The target is a putative PIN family toxin component of a toxin-antitoxin system from unclassified Candidatus Altiarchaeales, possibly a single domain of it.

Target sequence: MKIVVLDTNILISATFWDGNESKLIEKVEEENVVMVTSPEILDEFRRTLAKDRFPLTSEEIDDTVSRMSLLAMIIHPQTKVNVVKDDLEDNKFLECALDAGADFIVSGDRHLLDLKIFKGIKIVKCKKFLEIFGN

Starting minibinder: MSEELYKLLGKKGVEAQIKRLERFSKMLFELVEKAKKEGVTEEDADEIRKHFRLIGLPEAGYEELIKELRK

Predicted structure:
Amino acid sequence: MKIVVLDTNILISATFWDGNESKLIEKVEEENVVMVTSPEILDEFRRTLAKDRFPLTSEEIDDTVSRMSLLAMIIHPQTKVNVVKDDLEDNKFLECALDAGADFIVSGDRHLLDLKIFKGIKIVKCKKFLEIFGN
Amino acid sequence: MSEELYKLLGKKGVEAQIKRLERFSKMLFELVEKAKKEGVTEEDADEIRKHFRLIGLPEAGYEELIKELRK
């Protein structure tokens, strides 16, 4: 069983565009990989969807967050992590992944990607994840 | 499941989480039964630990279970 945590931009990309991110979500829908998330990650996803560059109504935002949350196992991280100093908001992905025992964090964020591996958790771009998992 | 999770997920989201918890609990039971019959490998121990973490069981429970399986 492979467990993955997705950063907010991966969730956004999977929502709006056909590409590697939506292909990853298809694997989650097929139950081929387990996506784990947290209330803190879902809250950032909601706030990002509310930005003016996404012309969504409040109802459309709620439906989008609900649909994505239905695909994930929701946990409440108990461990606090202060590893990413340059962007403290990024530590929530590490906290979620650590407490879930995740195999991967999928991210396009340089601060997360520069860690490469965190406590046995591999931090990779979406294309790399699909190459590892799909083959 | 906390009131905060219900507020975030709604009824459908809570039902989906319960269904996943049921599925993962069944998989954990099957992993433990296999380990009782055949012995626990490192791969089996890792999979058992993943299921403990996903369904929210404490780490101390995992450690005690693995200790018993290795006897």

All structures and binding outcomes here are computed predictions, and none has been measured.

Problem: Binder Leu9, in the first helix, rests against target Ile74. What does L9V do?

Solution: The mutant is predicted to bind more tightly and becomes the parent, the design on which further replacements are made. Val9 touches target Ser69 as well as Ile74, so a shorter hydrophobic side chain may fit this spot better.

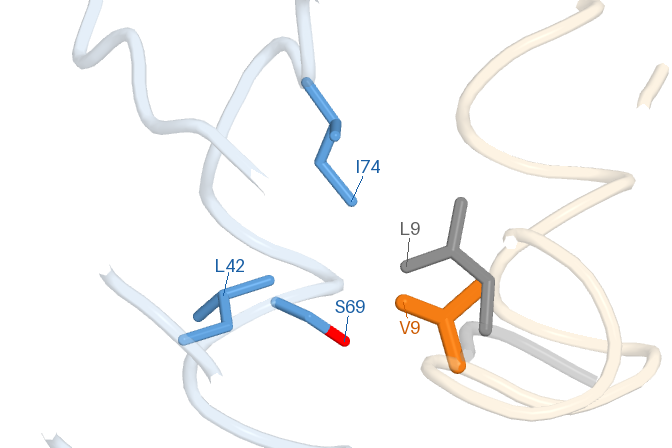
L9V near target Leu42, Ser69 and Ile74, with the old side chain gray, the new one orange and target residues blue. These views use one predicted model apiece and draw its polar contacts as dashes; the text follows the consensus of the predictions, so the two can differ.

Problem: In the parent's second helix, Arg23 only grazes target Glu31. How does R23K fare?

Solution: Predicted affinity is higher, and R23K is carried forward. Lys23 forms a salt bridge with Glu31, probably because it places the same positive charge more conveniently.

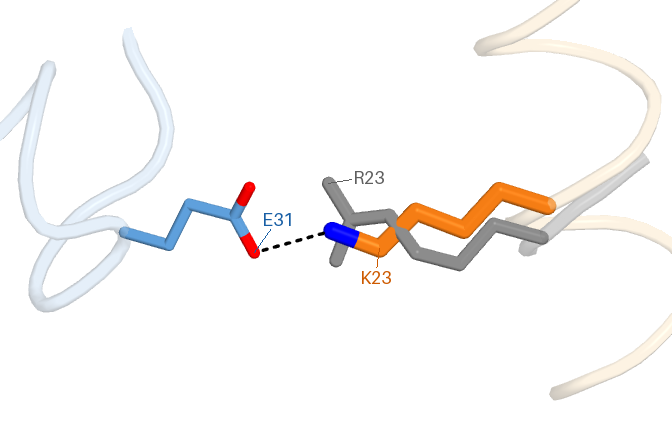
R23K beside target Glu31.

Problem: Binder Leu5 lies against target Ile74, and Arg53, in the third helix, against target Ala100. What follows from L5M/R53E?

Solution: The calculation strongly disfavors the pair, and the parent stays. No reliable bound arrangement emerges. A more flexible side chain at position 5 or the charge reversal at 53 could be responsible.

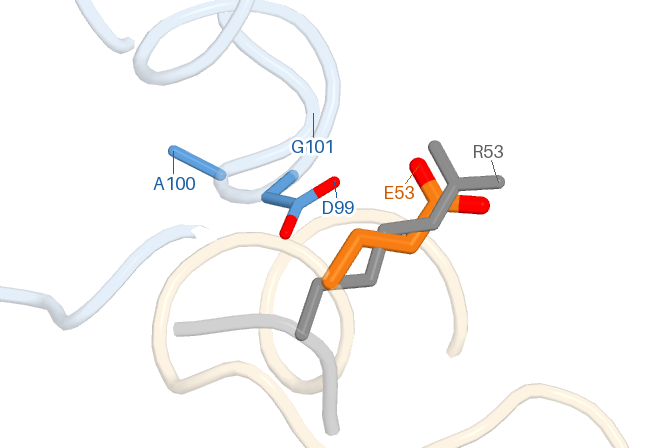
R53E overlaid on the parent's pose, near target Asp99, Ala100 and Gly101.

Problem: Binder Gly13 skims target Leu70, while Arg20 hydrogen-bonds to the backbone of target Leu70 and Ala72 and contacts Leu71 through Met73. What about G13Y/R20F?

Solution: This mutant is predicted to bind far more weakly and is dropped. Its placement on the target is uncertain. Phenylalanine cannot make arginine's hydrogen bonds, and tyrosine may crowd the space beside glycine; either could explain the loss.

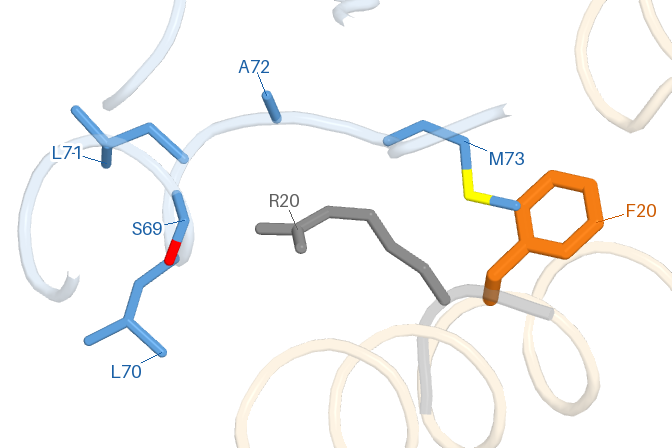
R20F overlaid on the parent's pose, near target Ser69 through Met73.

Problem: Binder Val9 now touches target Ser69, and Arg53 touches target Ala100. What is the effect of V9F/R53S?

Solution: Predicted affinity is much lower, so neither replacement is kept. The model finds no convincing way to dock the mutant. A ring may be too large where valine outperforms leucine, though shortening Arg53 could also matter.

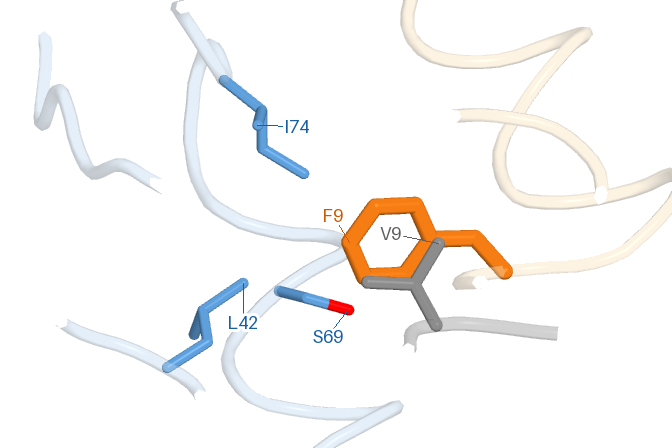
V9F near target Leu42, Ser69 and Ile74.

Problem: Binder Lys12, early in the second helix, brushes target Leu70. How does K12W compare?

Solution: It is heavily disfavored by the calculation and is set aside. Trp12 finds no consistent partner, and binder Leu8 loses its contact with target Leu42. The bulky ring may disturb the neighboring packing.

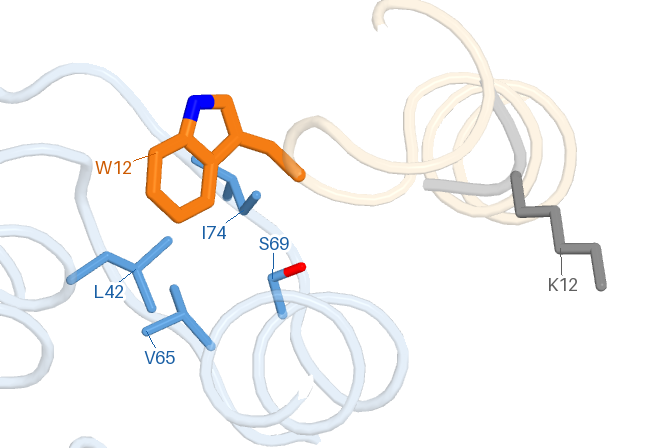
K12W near target Leu42, Val65, Ser69 and Ile74, with the parent overlaid on the mutant's pose.

Problem: Binder Lys36, in the second helix, has no lasting contact with the target. What does K36R do?

Solution: Predicted affinity is about the same, and the parent is retained. Arg36 also stays clear of the target, as expected for a conservative replacement outside the interface.

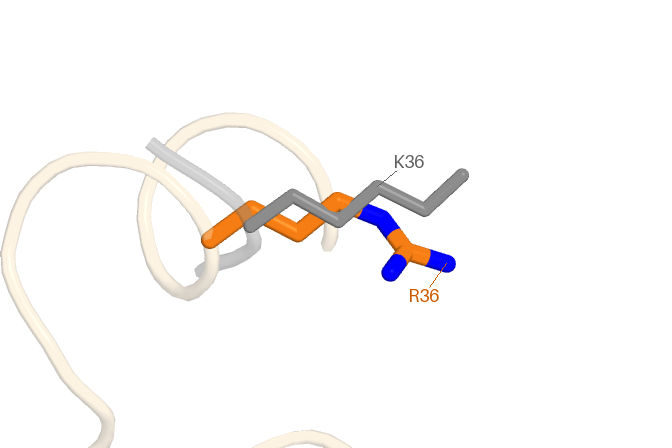
K36R, with no target residue close enough to draw.

Problem: Binder Leu8 sits against target Pro39 and Leu42, and Phe24 covers target Met1, Val34 and Met73. What happens with L8F/F24S?

Solution: Much weaker binding is predicted, and the pair is discarded. No dependable complex is modelled. Serine likely uncovers a hydrophobic patch and phenylalanine may overfill the site at position 8, but their effects cannot be separated.

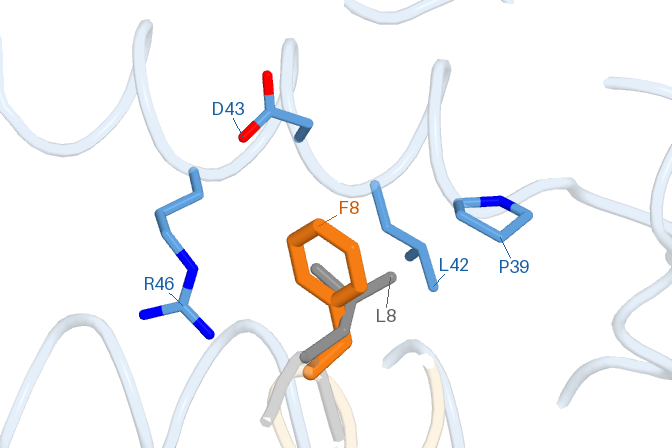
L8F near target Pro39, Leu42, Asp43 and Arg46.

Problem: Binder Glu47, in the third helix, hydrogen-bonds to the backbone of target Met1. How does E47Y fare?

Solution: The calculation disfavors it by a wide margin, so Glu47 stays. The mutant's position on the target is unresolved. Met1 begins the modelled chain, and its amino end plausibly prefers a carboxylate to an uncharged ring.

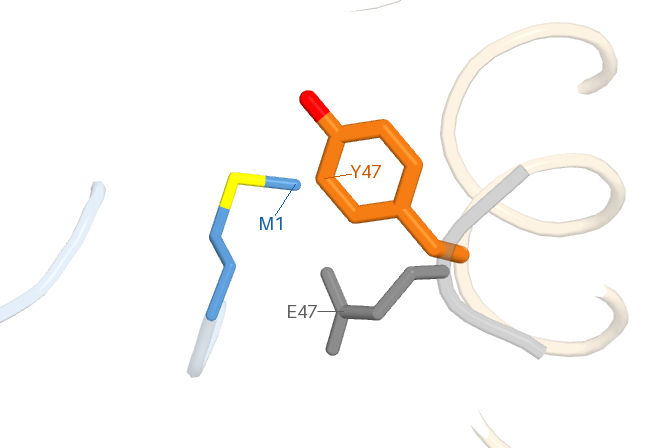
E47Y overlaid on the parent's pose, beside target Met1.

Problem: One helical turn along, binder His51 leans on target Met1. What does H51Y do?

Solution: Predicted affinity is essentially unchanged, and the parent stands. Tyr51 keeps the contact, and binder Lys50 gains one with Met1. Binder Arg20 and Phe24 lose contacts with target Leu71 and Met1, respectively, which may offset that gain.

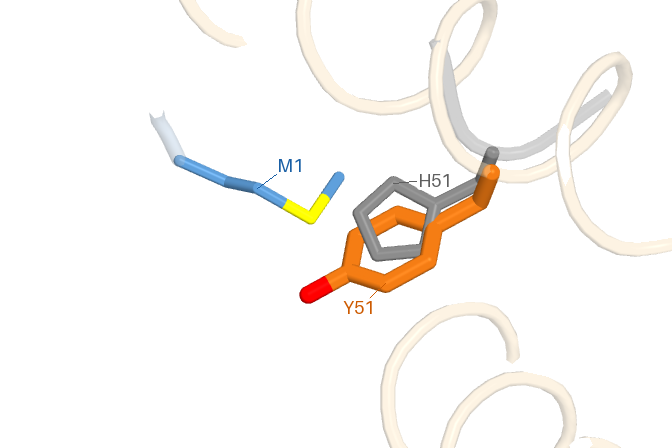
H51Y beside target Met1.

Problem: Binder Arg20 hydrogen-bonds to the backbone of target Leu70 and Ala72, while Glu59, in the fourth helix, has no regular target partner. What comes of R20K/E59D?

Solution: The calculation favors this mutant, which becomes the parent. Lys20 keeps the Leu70 hydrogen bond and lies against Ala72 and Met73; Asp59 remains off the interface. Elsewhere, binder Ala16 meets target Leu70, the Val9 backbone hydrogen-bonds to target Ser66, and binder Gln17 bonds to the target Ser69 backbone. The slimmer lysine may let the helices settle closer, although it is not tested alone.

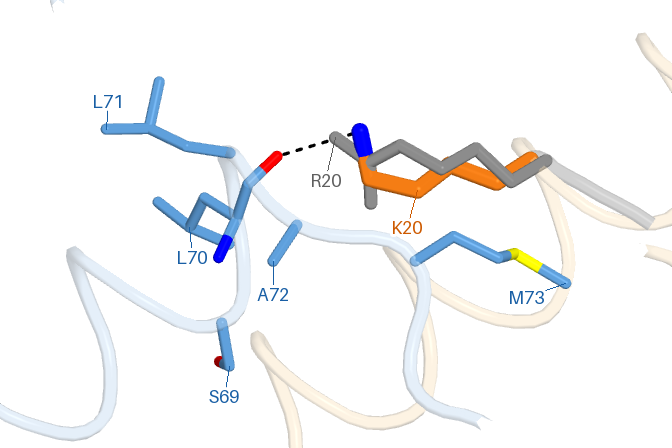
R20K near target Ser69 through Met73.

Problem: Binder Glu47 and His51 both touch target Met1, with Glu47 hydrogen-bonding to its backbone. What is the effect of E47D/H51Y?

Solution: Tighter binding is predicted, and both replacements enter the parent. Asp47 preserves the hydrogen bond, Tyr51 rests on Met1, and binder Lys20 adds packing with target Leu70 and Leu71. Since H51Y alone was neutral in an earlier parent, the shorter acid may be what helps, alone or together with tyrosine.

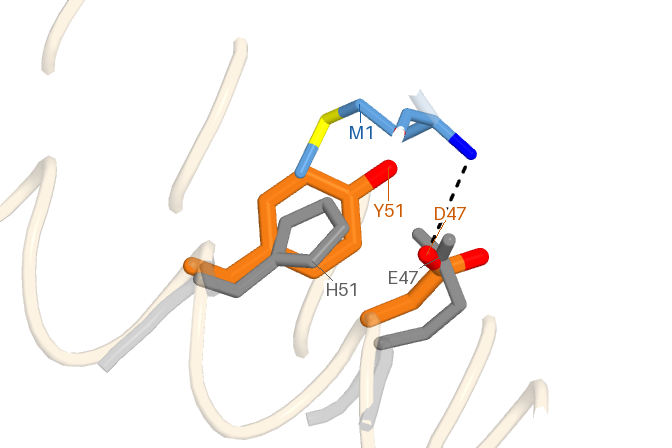
E47D/H51Y around target Met1.

Problem: Binder Leu8 contacts target Pro39 and Leu42 and bonds through its backbone to target Arg46. Lys20 lies along target Leu70 through Met73, hydrogen-bonding to the Leu70 and Leu71 backbone. How does L8I/K20R compare?

Solution: Predicted affinity is far lower, and the parent is kept. Ile8 retains the packing but not the Arg46 bond. Arg20 bonds to Leu70 and Ala72 but stops packing against Leu70 and Leu71, while the Ala16 contact and Gln17's bond to Ser69 disappear. This fits a preference for lysine, though isoleucine's branching may contribute.

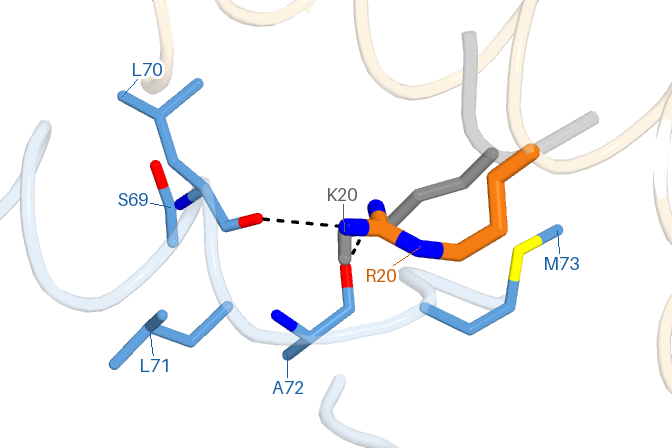
K20R near target Ser69 through Met73.

Problem: Binder Leu5 makes a hydrophobic contact with target Ile74. What does L5K do?

Solution: The mutant is predicted to bind much more weakly and is not kept. Lys5 holds no consistent contact, and the binder shifts. Leu8 lets go of target Pro39 and Arg46, and Val9 of target Ser66, suggesting that leucine helps anchor the first helix in a way a charged residue cannot.

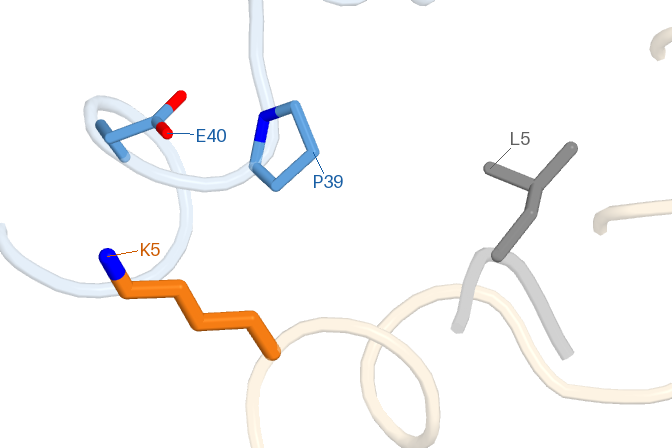
L5K near target Pro39 and Glu40, with the parent overlaid on the mutant's pose.

Problem: Binder Lys12 lightly touches target Ser66 and Leu70, and Leu54, in the third helix, nestles against target Ile3 and Met73. What about K12R/L54F?

Solution: The pair is strongly disfavored by the calculation, leaving the parent in place. Arg12 remains peripheral. Phe54 additionally reaches target Met1, Val34 and Val36, yet binder Lys20 loses its packing on target Leu70 and Leu71. The ring may prop the surfaces apart, but the contacts do not settle the cause.

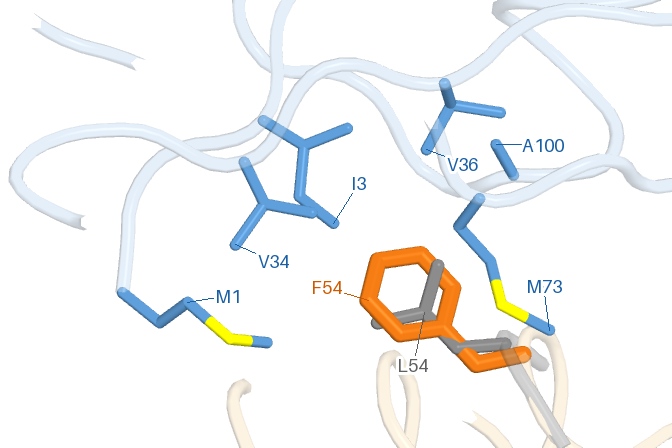
L54F among target Met1, Ile3, Val34, Val36, Met73 and Ala100.

Problem: Binder Gln17 hydrogen-bonds to the backbone of target Ser69, Ala72 and Ile74 and also packs against Ile74. How does Q17F fare?

Solution: Predicted affinity falls sharply, so Gln17 stays. Phe17 touches Met73 and Ile74 but cannot supply those hydrogen bonds, and binder Leu8 and Lys20 lose contacts too. Exposed backbone here apparently needs a polar partner despite its hydrophobic surroundings.

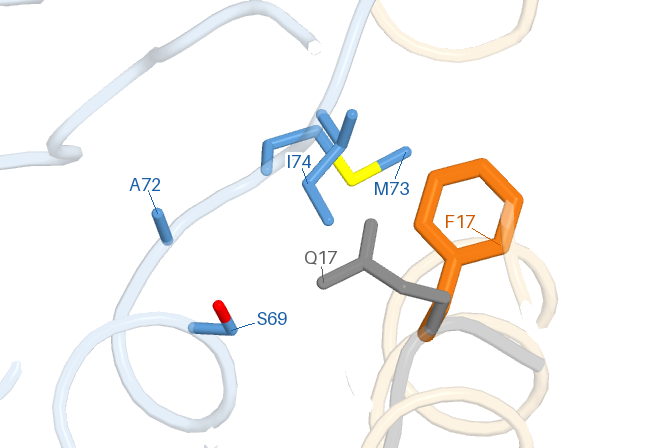
Q17F near target Ser69, Ala72, Met73 and Ile74.

Problem: Binder Leu54 sits against target Ile3 and Met73. What happens with L54K?

Solution: Far weaker binding is predicted, and the mutant is dropped. No trustworthy bound structure results, probably because burying a charge among these nonpolar residues is costly.

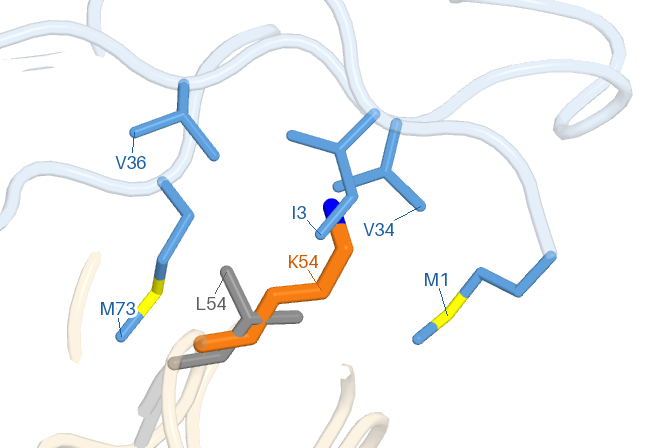
L54K overlaid on the parent's pose, near target Met1, Ile3, Val34, Val36 and Met73.

The best design overall carries L9V/R20K/R23K/E47D/H51Y/E59D. It is predicted to bind far more tightly than the start, with a confidently modelled interface.

Final sequence: MSEELYKLVGKKGVEAQIKKLEKFSKMLFELVEKAKKEGVTEEDADDIRKYFRLIGLPDAGYEELIKELRK

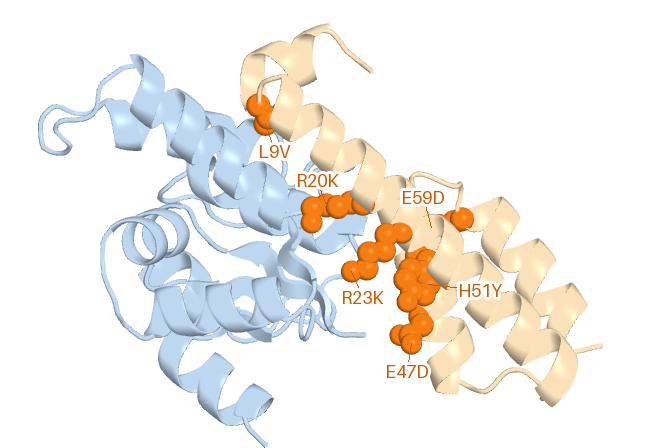
The final complex, with the target pale blue, the binder pale orange and side chains that differ from the start as orange spheres.

The predictions favor a binder that pairs polar groups with the target's exposed backbone from Ser69 to Ile74, using Gln17 and Lys20. Around these, they favor well-fitted hydrophobic side chains: binder Leu5 on target Ile74, Leu8 on Pro39 and Leu42, a compact Val9 on Ser69, Phe24 on Val34 and Met73, and Leu54 on Ile3 and Met73. The evidence for positions 8, 20 and 24 comes only from paired replacements.

At target Met1, the calculation favors an acid at binder position 47, best as aspartate alongside Tyr51. Binder Lys23 and Lys50 complement target Glu31 and Asp103, and Arg53 rests on target Ala100.

The predictions argue against lysine at binder positions 5 and 54 and aromatic rings at 12, 17 and 47. Mutants with rings at 8, 9, 13, 20 or 54 are also disfavored, though each carries a second replacement. Extra contacts at one position need not raise predicted affinity when established ones are lost elsewhere.